Researcher: Which surface of the target does this minibinder cover?

Modeller: It covers a lysine-bearing patch of glycine-rich loops and adjoining helices on RuvA, a subunit of the Holliday junction branch migration complex from Eubacteriales. All structures and binding changes here are computed, and none is confirmed by measurement.

Researcher: The target sequence is: MYSYIKGTLEERDDLSITVENNGVGYLINMPFALSSELGHLGTEVKVYVYQSVKEDDISLFGFNTKDSKDMFLRLITVNGVGPKVAHSICSQISPEKFAMAVISGNVAALTQVKGLGKKGAERIIVDLKDKMKEESIAGRGKSVAVVEDPKASVDYQISPEADTQVIRDAEDALVMLGYKAELAVEAVAHSYEDGIALEDLIKKSLKAASGGKFA

The binder starts as: HKLTEKEKALYEAAENFFKAYDAQEDNDDDDDLDIYDAYYDAAEALFDAAEAAHADAKANGEISELADIVLFDPGLTVDEMREKIEEYKKEYGQ

The predicted pose of the binder on its target:
Amino acid sequence: MYSYIKGTLEERDDLSITVENNGVGYLINMPFALSSELGHLGTEVKVYVYQSVKEDDISLFGFNTKDSKDMFLRLITVNGVGPKVAHSICSQISPEKFAMAVISGNVAALTQVKGLGKKGAERIIVDLKDKMKEESIAGRGKSVAVVEDPKASVDYQISPEADTQVIRDAEDALVMLGYKAELAVEAVAHSYEDGIALEDLIKKSLKAASGGKFA
Amino acid sequence: HKLTEKEKALYEAAENFFKAYDAQEDNDDDDDLDIYDAYYDAAEALFDAAEAAHADAKANGEISELADIVLFDPGLTVDEMREKIEEYKKEYGQ
Repeated sequence: MYSYIKGTLEERDDLSITVENNGVGYLINMPFALSSELGHLGTEVKVYVYQSVKEDDISLFGFNTKDSKDMFLRLITVNGVGPKVAHSICSQISPEKFAMAVISGNVAALTQVKGLGKKGAERIIVDLKDKMKEESIAGRGKSVAVVEDPKASVDYQISPEADTQVIRDAEDALVMLGYKAELAVEAVAHSYEDGIALEDLIKKSLKAASGGKFA
Repeated sequence: HKLTEKEKALYEAAENFFKAYDAQEDNDDDDDLDIYDAYYDAAEALFDAAEAAHADAKANGEISELADIVLFDPGLTVDEMREKIEEYKKEYGQ
């Protein structure tokens, strides 16, 4: 229902903010780890939201970026994972680091999140990998960069297969975060540069895909 | 400083969460989805109870140290959270 709320940041507490739009104050669940990036009270902000509707409660969960909200939406698809656990994870690990952990099976990266143990982290990784496989795409072959960089002769550690793996991992990370495969392929291709680290490629690709700048 | 009704509920939610966590970590059957569901349900209930205790303390101009352990202490593993809650329990009895 609500995608985002744009308005004046009127209040910021430990666990929530209030954004006023046209005389309506929206109470949004957003821990300080996320809300600290919104700027000073009295400024105009755009807060991405998830509306949780229960029999006896309607609440808004807030995110500083669309990528953080997309990460949240993926997490709540995991069987048993509720909005409070998912929101807690989003407040403690960035979307790009989360996507990397899932793609690589790095359980230890997820167990650094408060309230998440080894088995819980393993379950999240398995379920999200399974969902990513169901969302596999026909367009991947089109964007695979198998070209060895002409300057790679001075790049002693990078091979054509290594570059291809970084590109595929970045595409998989965007798909895991909810981007369609065609868009993930285009965003990664647009963002790739020689020697780029996977985390940086994912971060740059997410900005390209969420902004729609290249489309 | 006496435990509030909200803090007593938070203790109960924490005990339930640690039981579900232990059951999940001791489980060798990766296909037992009911254990994972129970863990996540207990985690949701834990956060609900902690938020309620935090809000209750704030309404009275106070701080719930028990709620802070769950909500605000950074970087805690589940085992570290358990230790801090057990220390708090020893100080206040119950």

Each mutant is compared with the parent sequence, meaning the best design so far. Does the binder substitution E44K weaken binding?

Modeller: Yes, it is predicted to weaken it greatly. Glu44, in the binder's second helix, hydrogen-bonds to the backbone of target Gly82, Lys84 and Val85, where a helix begins. The lysine mutant has no reliable pose. Exposed amides at the start of a helix generally welcome a carboxylate, so a positive charge there, beside target Lys84, is probably a poor match.

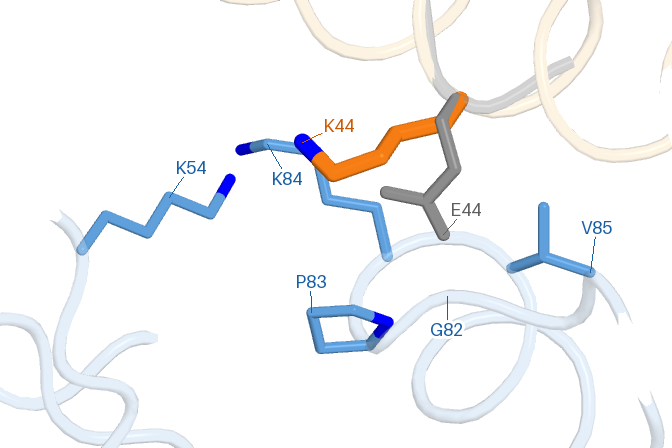
E44K is laid onto the parent's pose near target Gly82, Lys84 and Val85, with the old side chain gray, the new one orange and target residues blue. Only one of the repeated predictions is pictured each time, with dashes for its possible hydrogen bonds; some don't hold up in repeat predictions, and the text doesn't count them.

Researcher: Would E25Q make this design worse at binding the target, or better?

Modeller: Worse, by prediction. Glu25, in the binder's first helix, rests against target Lys119 and hydrogen-bonds to its backbone. The mutant cannot be placed with confidence. Glutamine has nearly the same shape, which suggests that the charge matters.

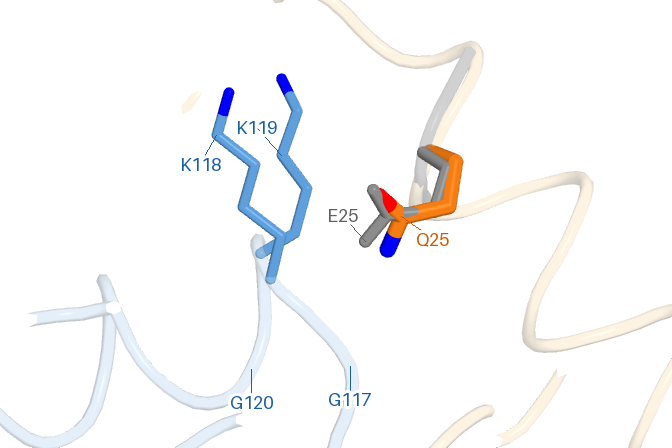
E25Q is shown with target Gly117, Lys118, Lys119 and Gly120.

Researcher: Would L76S hurt the binder's grip?

Modeller: Yes, binding is expected to weaken. Leu76, in a binder loop, lies against target Lys114, while the mutant's placement is uncertain. Serine may be too small and polar to cover the lysine's hydrocarbon stem.

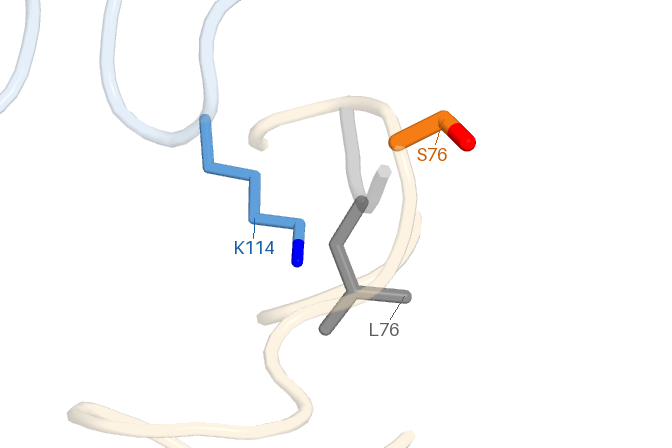
L76S is shown with target Lys114.

Researcher: Which direction does binding move with D73P?

Modeller: It stays about flat in the prediction. Asp73, in the same binder loop, hydrogen-bonds to target Lys114 through its own backbone, and proline keeps that bond, which may explain the tolerance. The backbone of binder Leu71 also gains a bond to that lysine, without evident benefit. The substitution is not kept.

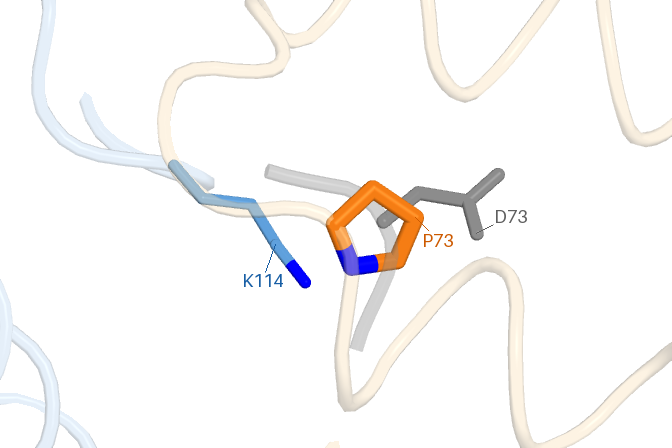
D73P is shown with target Lys114.

Researcher: Is F17Q a favourable change?

Modeller: It is predicted to be neutral. Phe17, in the binder's first helix, sits against target Gly115, which glutamine only grazes. Binder Gln24 gains a hydrogen bond to the backbone of target Gly120, perhaps compensating. The parent sequence keeps phenylalanine.

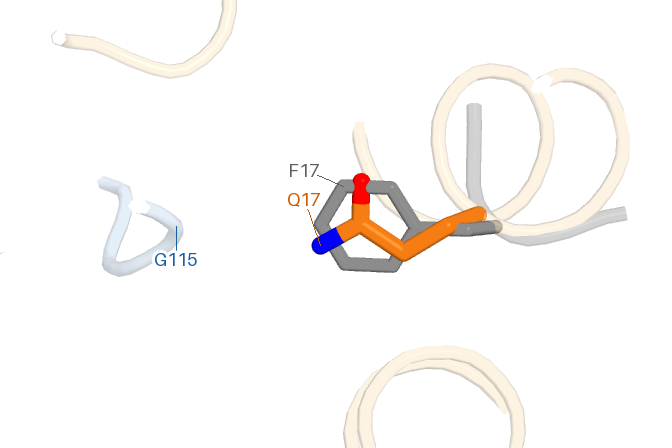
F17Q is shown with target Gly115.

Researcher: Would E25V help or hurt the interaction?

Modeller: Hurt, and badly, in the model. No dependable pose shows what replaces the glutamate's contact with target Lys119. Valine offers neither charge nor side-chain hydrogen bonds, which may be why it costs more than glutamine.

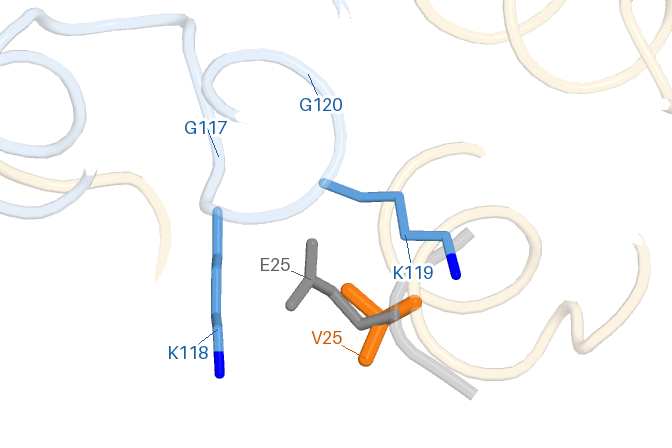
E25V is shown with target Gly117 through Gly120.

Researcher: Does E44P weaken binding?

Modeller: Yes, predicted binding falls. Proline cannot reproduce the glutamate's hydrogen bonds to target Gly82, Lys84 and Val85, and may distort the binder's helix, though its pose is unresolved. The loss is milder than with lysine, possibly because the charge is removed without being reversed.

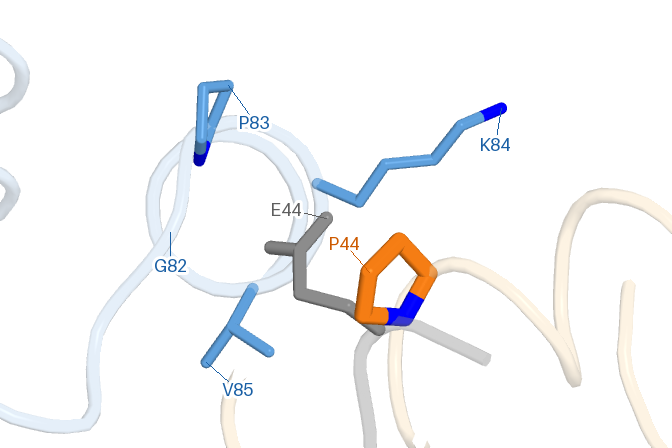
E44P is shown with target Gly82, Pro83, Lys84 and Val85.

Researcher: Hypothetically, would G75Q leave the binder with a weaker hold on the target or a stronger one?

Modeller: Neither, as computed. Gly75, in a binder loop, scarcely reaches target Gln112, and glutamine only brushes target Gln92 and Gln112. Binder Leu76 loses its packing against target Lys114 at no clear cost, so that contact alone may not explain L76S. The parent sequence is still the starting one.

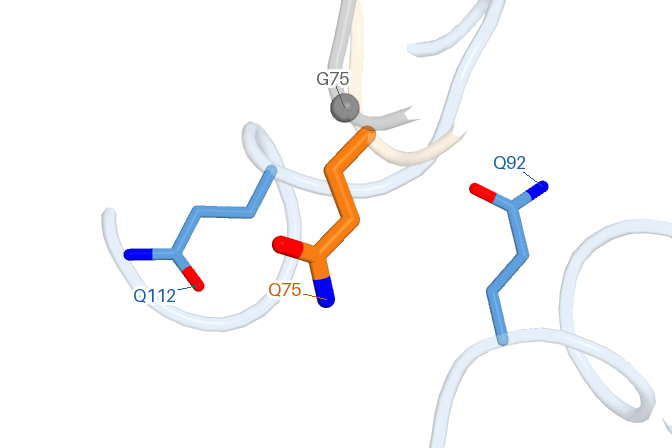
G75Q is shown with target Gln92 and Gln112.

Researcher: Would F47L hurt the binder's grip?

Modeller: No, it is predicted to improve it. Phe47, in the binder's second helix, lies against target Lys84, Val85 and Ser88, and leucine keeps all but the serine contact. A smaller hydrophobic side chain may fit this helix more comfortably, although the contacts alone do not explain the gain. F47L enters the parent sequence.

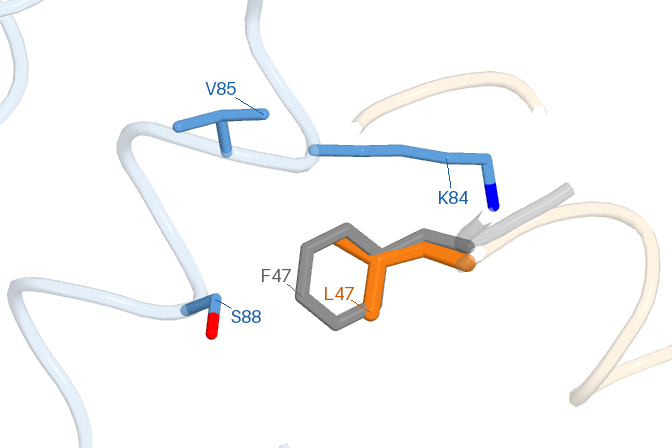
F47L is shown with target Lys84, Val85 and Ser88.

Researcher: Which way does binding move with E25G?

Modeller: Sharply downward, the prediction says. Glycine removes the side chain that reaches target Lys119, and no trustworthy pose emerges. It may also loosen the binder's helix, but the missing carboxylate is what it shares with glutamine and valine.

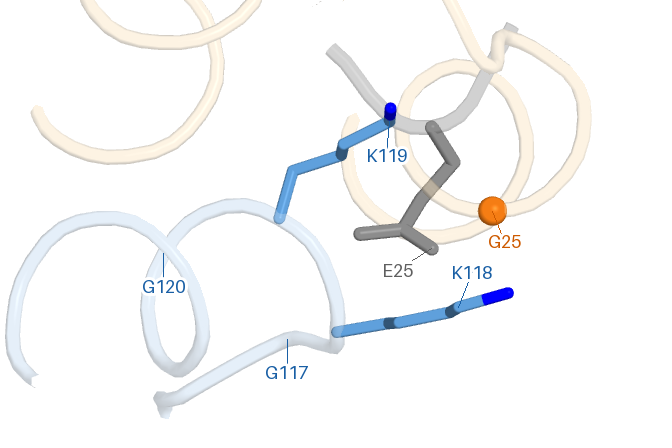
E25G is shown with target Gly117 through Gly120.

Researcher: Is F17S favourable for binding?

Modeller: No, it is modelled as strongly unfavourable. Binder Phe17 covers target Gly115, whereas the serine mutant has no convincing placement. Since glutamine is tolerated, albeit in the earlier parent sequence, the position may need bulk more than an aromatic ring.

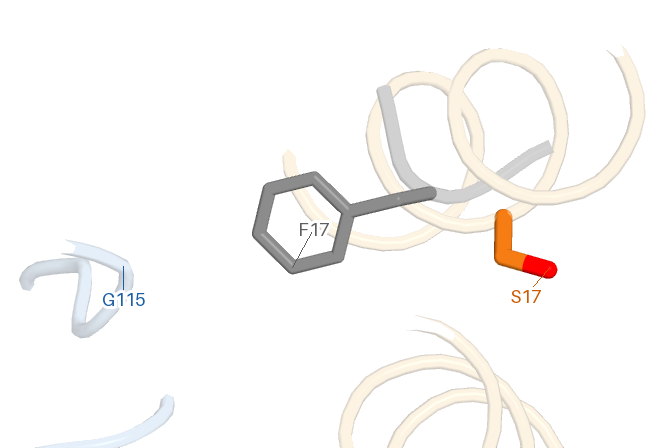
F17S is laid onto the parent's pose beside target Gly115.

Researcher: Would D30K help or hurt?

Modeller: Help, by prediction. Asp30, in a binder loop, forms a salt bridge with target Lys119 in the starting design, but in the current parent sequence it only skims target Arg123, as does the new lysine. Binder Glu25 gains a hydrogen bond from its backbone to target Lys119, so the benefit may come indirectly, from a shift around the loop. D30K is carried forward.

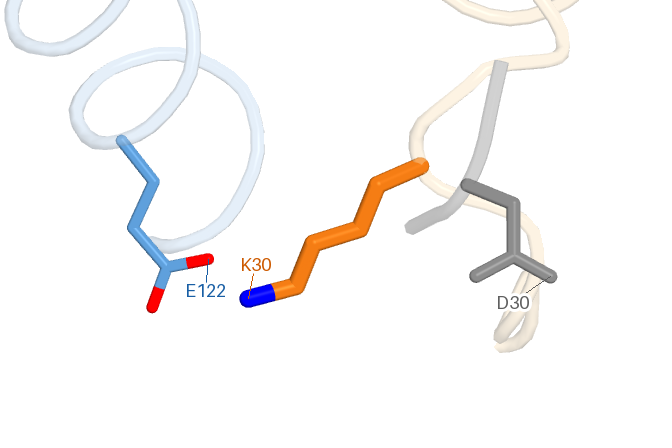
D30K is shown with target Glu122.

Researcher: Does V78S weaken binding?

Modeller: No, it strengthens predicted binding. Val78, in the binder's fourth helix, rests on target Gly115, while serine hydrogen-bonds to the backbone of target Gly115 and Leu116. A small hydroxyl probably suits this exposed backbone better than methyl groups do.

Binder Glu25 also gains contact with target Gly117 and Lys118, including a bond to the latter's backbone. In exchange, binder Gln24 and Tyr36 lose their packing against target Lys119, and binder Tyr40 loses its bond to target Gly120. V78S joins the parent sequence.

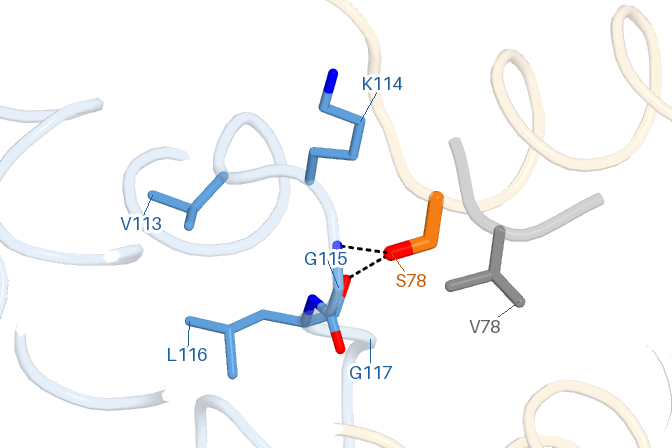
V78S is shown with target Val113 through Gly117.

Researcher: Would the Y40V mutant be worse at binding the target, or better?

Modeller: Neither, in the model. Tyr40, in the binder's second helix, covers target Gly80, Val81 and Val85, and valine no longer reaches Val85. Binder Tyr36 gains a bond to the backbone of target Asn79, and binder Tyr39 and Leu47 meet target Gly120 and Ser88 respectively, while binder Glu44 loses its packing against target Lys84. These shifts may cancel, and the ring seems dispensable. Valine is not adopted.

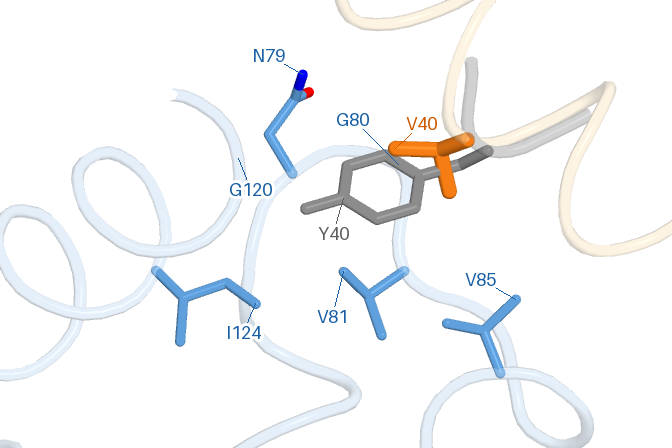
Y40V is shown with target Asn79, Gly80, Val81 and Val85.

Researcher: Would Y40N hurt the binder's grip?

Modeller: No, the grip is expected to improve. Asparagine keeps the tyrosine's contact with target Gly80, gives up Val81 and Val85, and hydrogen-bonds to the backbone of target Gly82. Since shrinking to valine brings no gain, that bond is a plausible cause. Elsewhere, binder Leu33 meets target Asn79 as binder Asp37 loses its bond there. Binder Glu44 loses a salt bridge to target Lys54, and binder Leu47 comes off target Val85. Y40N is kept.

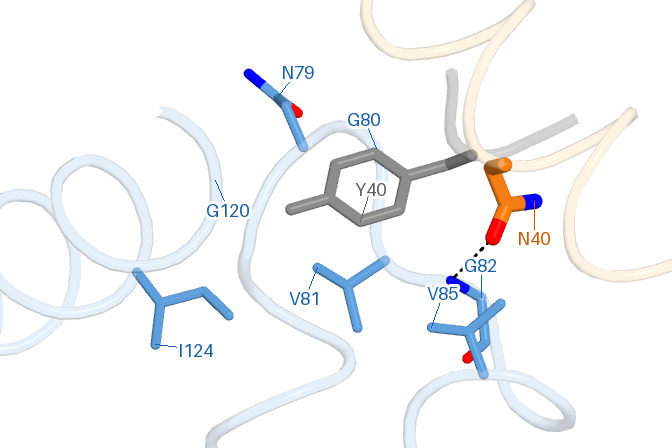
Y40N is shown with target Gly80, Val81, Gly82 and Val85.

Researcher: Which direction does binding move with D68N?

Modeller: Nowhere much, as computed. Asp68, in the binder's third helix, makes only glancing contact with target Lys114, and so does asparagine. The charge is probably too peripheral to matter, and aspartate stays.

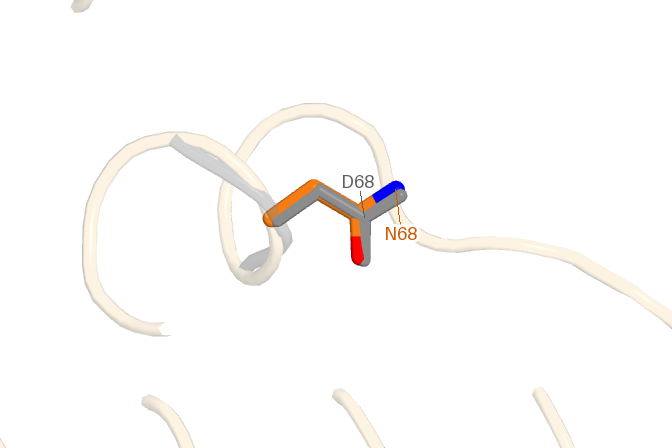
D68N is shown with no target residue close enough to be drawn.

Researcher: Is N40D a favourable change?

Modeller: It is predicted to be neither favourable nor harmful. Aspartate keeps the asparagine's contact with target Gly80 and its bond to the backbone of Gly82, while binder Glu44 regains the salt bridge to target Lys54. A short hydrogen-bond acceptor seems sufficient here, charged or not. Asparagine stays.

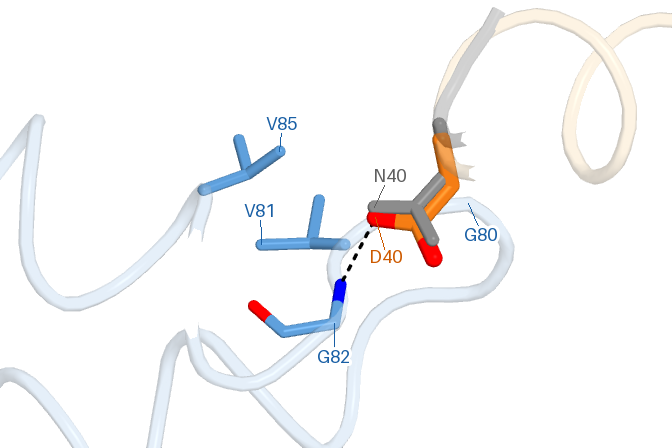
N40D is shown with target Gly80, Val81, Gly82 and Val85.

Researcher: Which design is best overall?

Modeller: The one carrying F47L/D30K/V78S/Y40N, which is predicted to bind far better than the starting design and has a confidently modelled interface. Its sequence is: HKLTEKEKALYEAAENFFKAYDAQEDNDDKDDLDIYDAYNDAAEALLDAAEAAHADAKANGEISELADIVLFDPGLTSDEMREKIEEYKKEYGQ

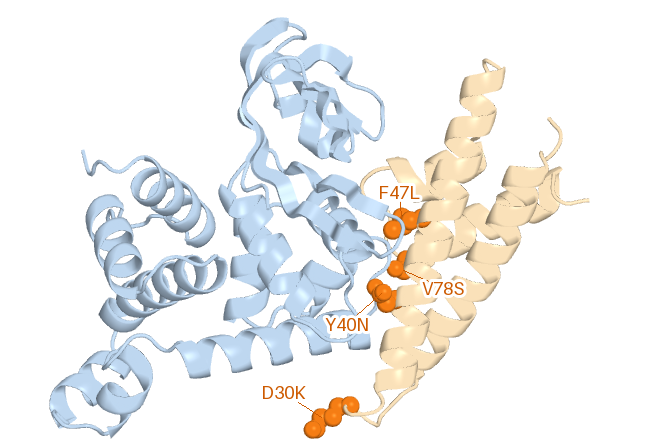
The final complex is shown with the target pale blue, the binder pale orange and the side chains that differ from the start as orange spheres.

Researcher: What does this target want from a binder?

Modeller: The predictions favour glutamates where the target's glycine-rich loops turn into helices: binder Glu25 against target Lys118 through Gly120, and binder Glu44 beside target Lys84. Every substitution tried at either position lowers predicted binding, although Glu44 no longer shows its original backbone bonds in the final model. They also favour short polar side chains that bond to exposed target backbone, with serine at binder position 78 and asparagine or aspartate at 40.

Around these, the models prefer leucine to phenylalanine at binder position 47, leucine to serine at 76, some bulk at 17, and lysine to aspartate at 30. Binder Asp48 and Glu51 form salt bridges with target Lys84, and binder His54 and Phe72 cover target Asp14 and Leu15, but no mutant tests them. Target Lys114 is held largely by binder backbone, which may explain the tolerance at positions 68, 73 and 75. The predictions argue against removing either key glutamate, especially by putting lysine at 44 or valine or glycine at 25, and against shrinking binder Phe17 or Leu76 to serine.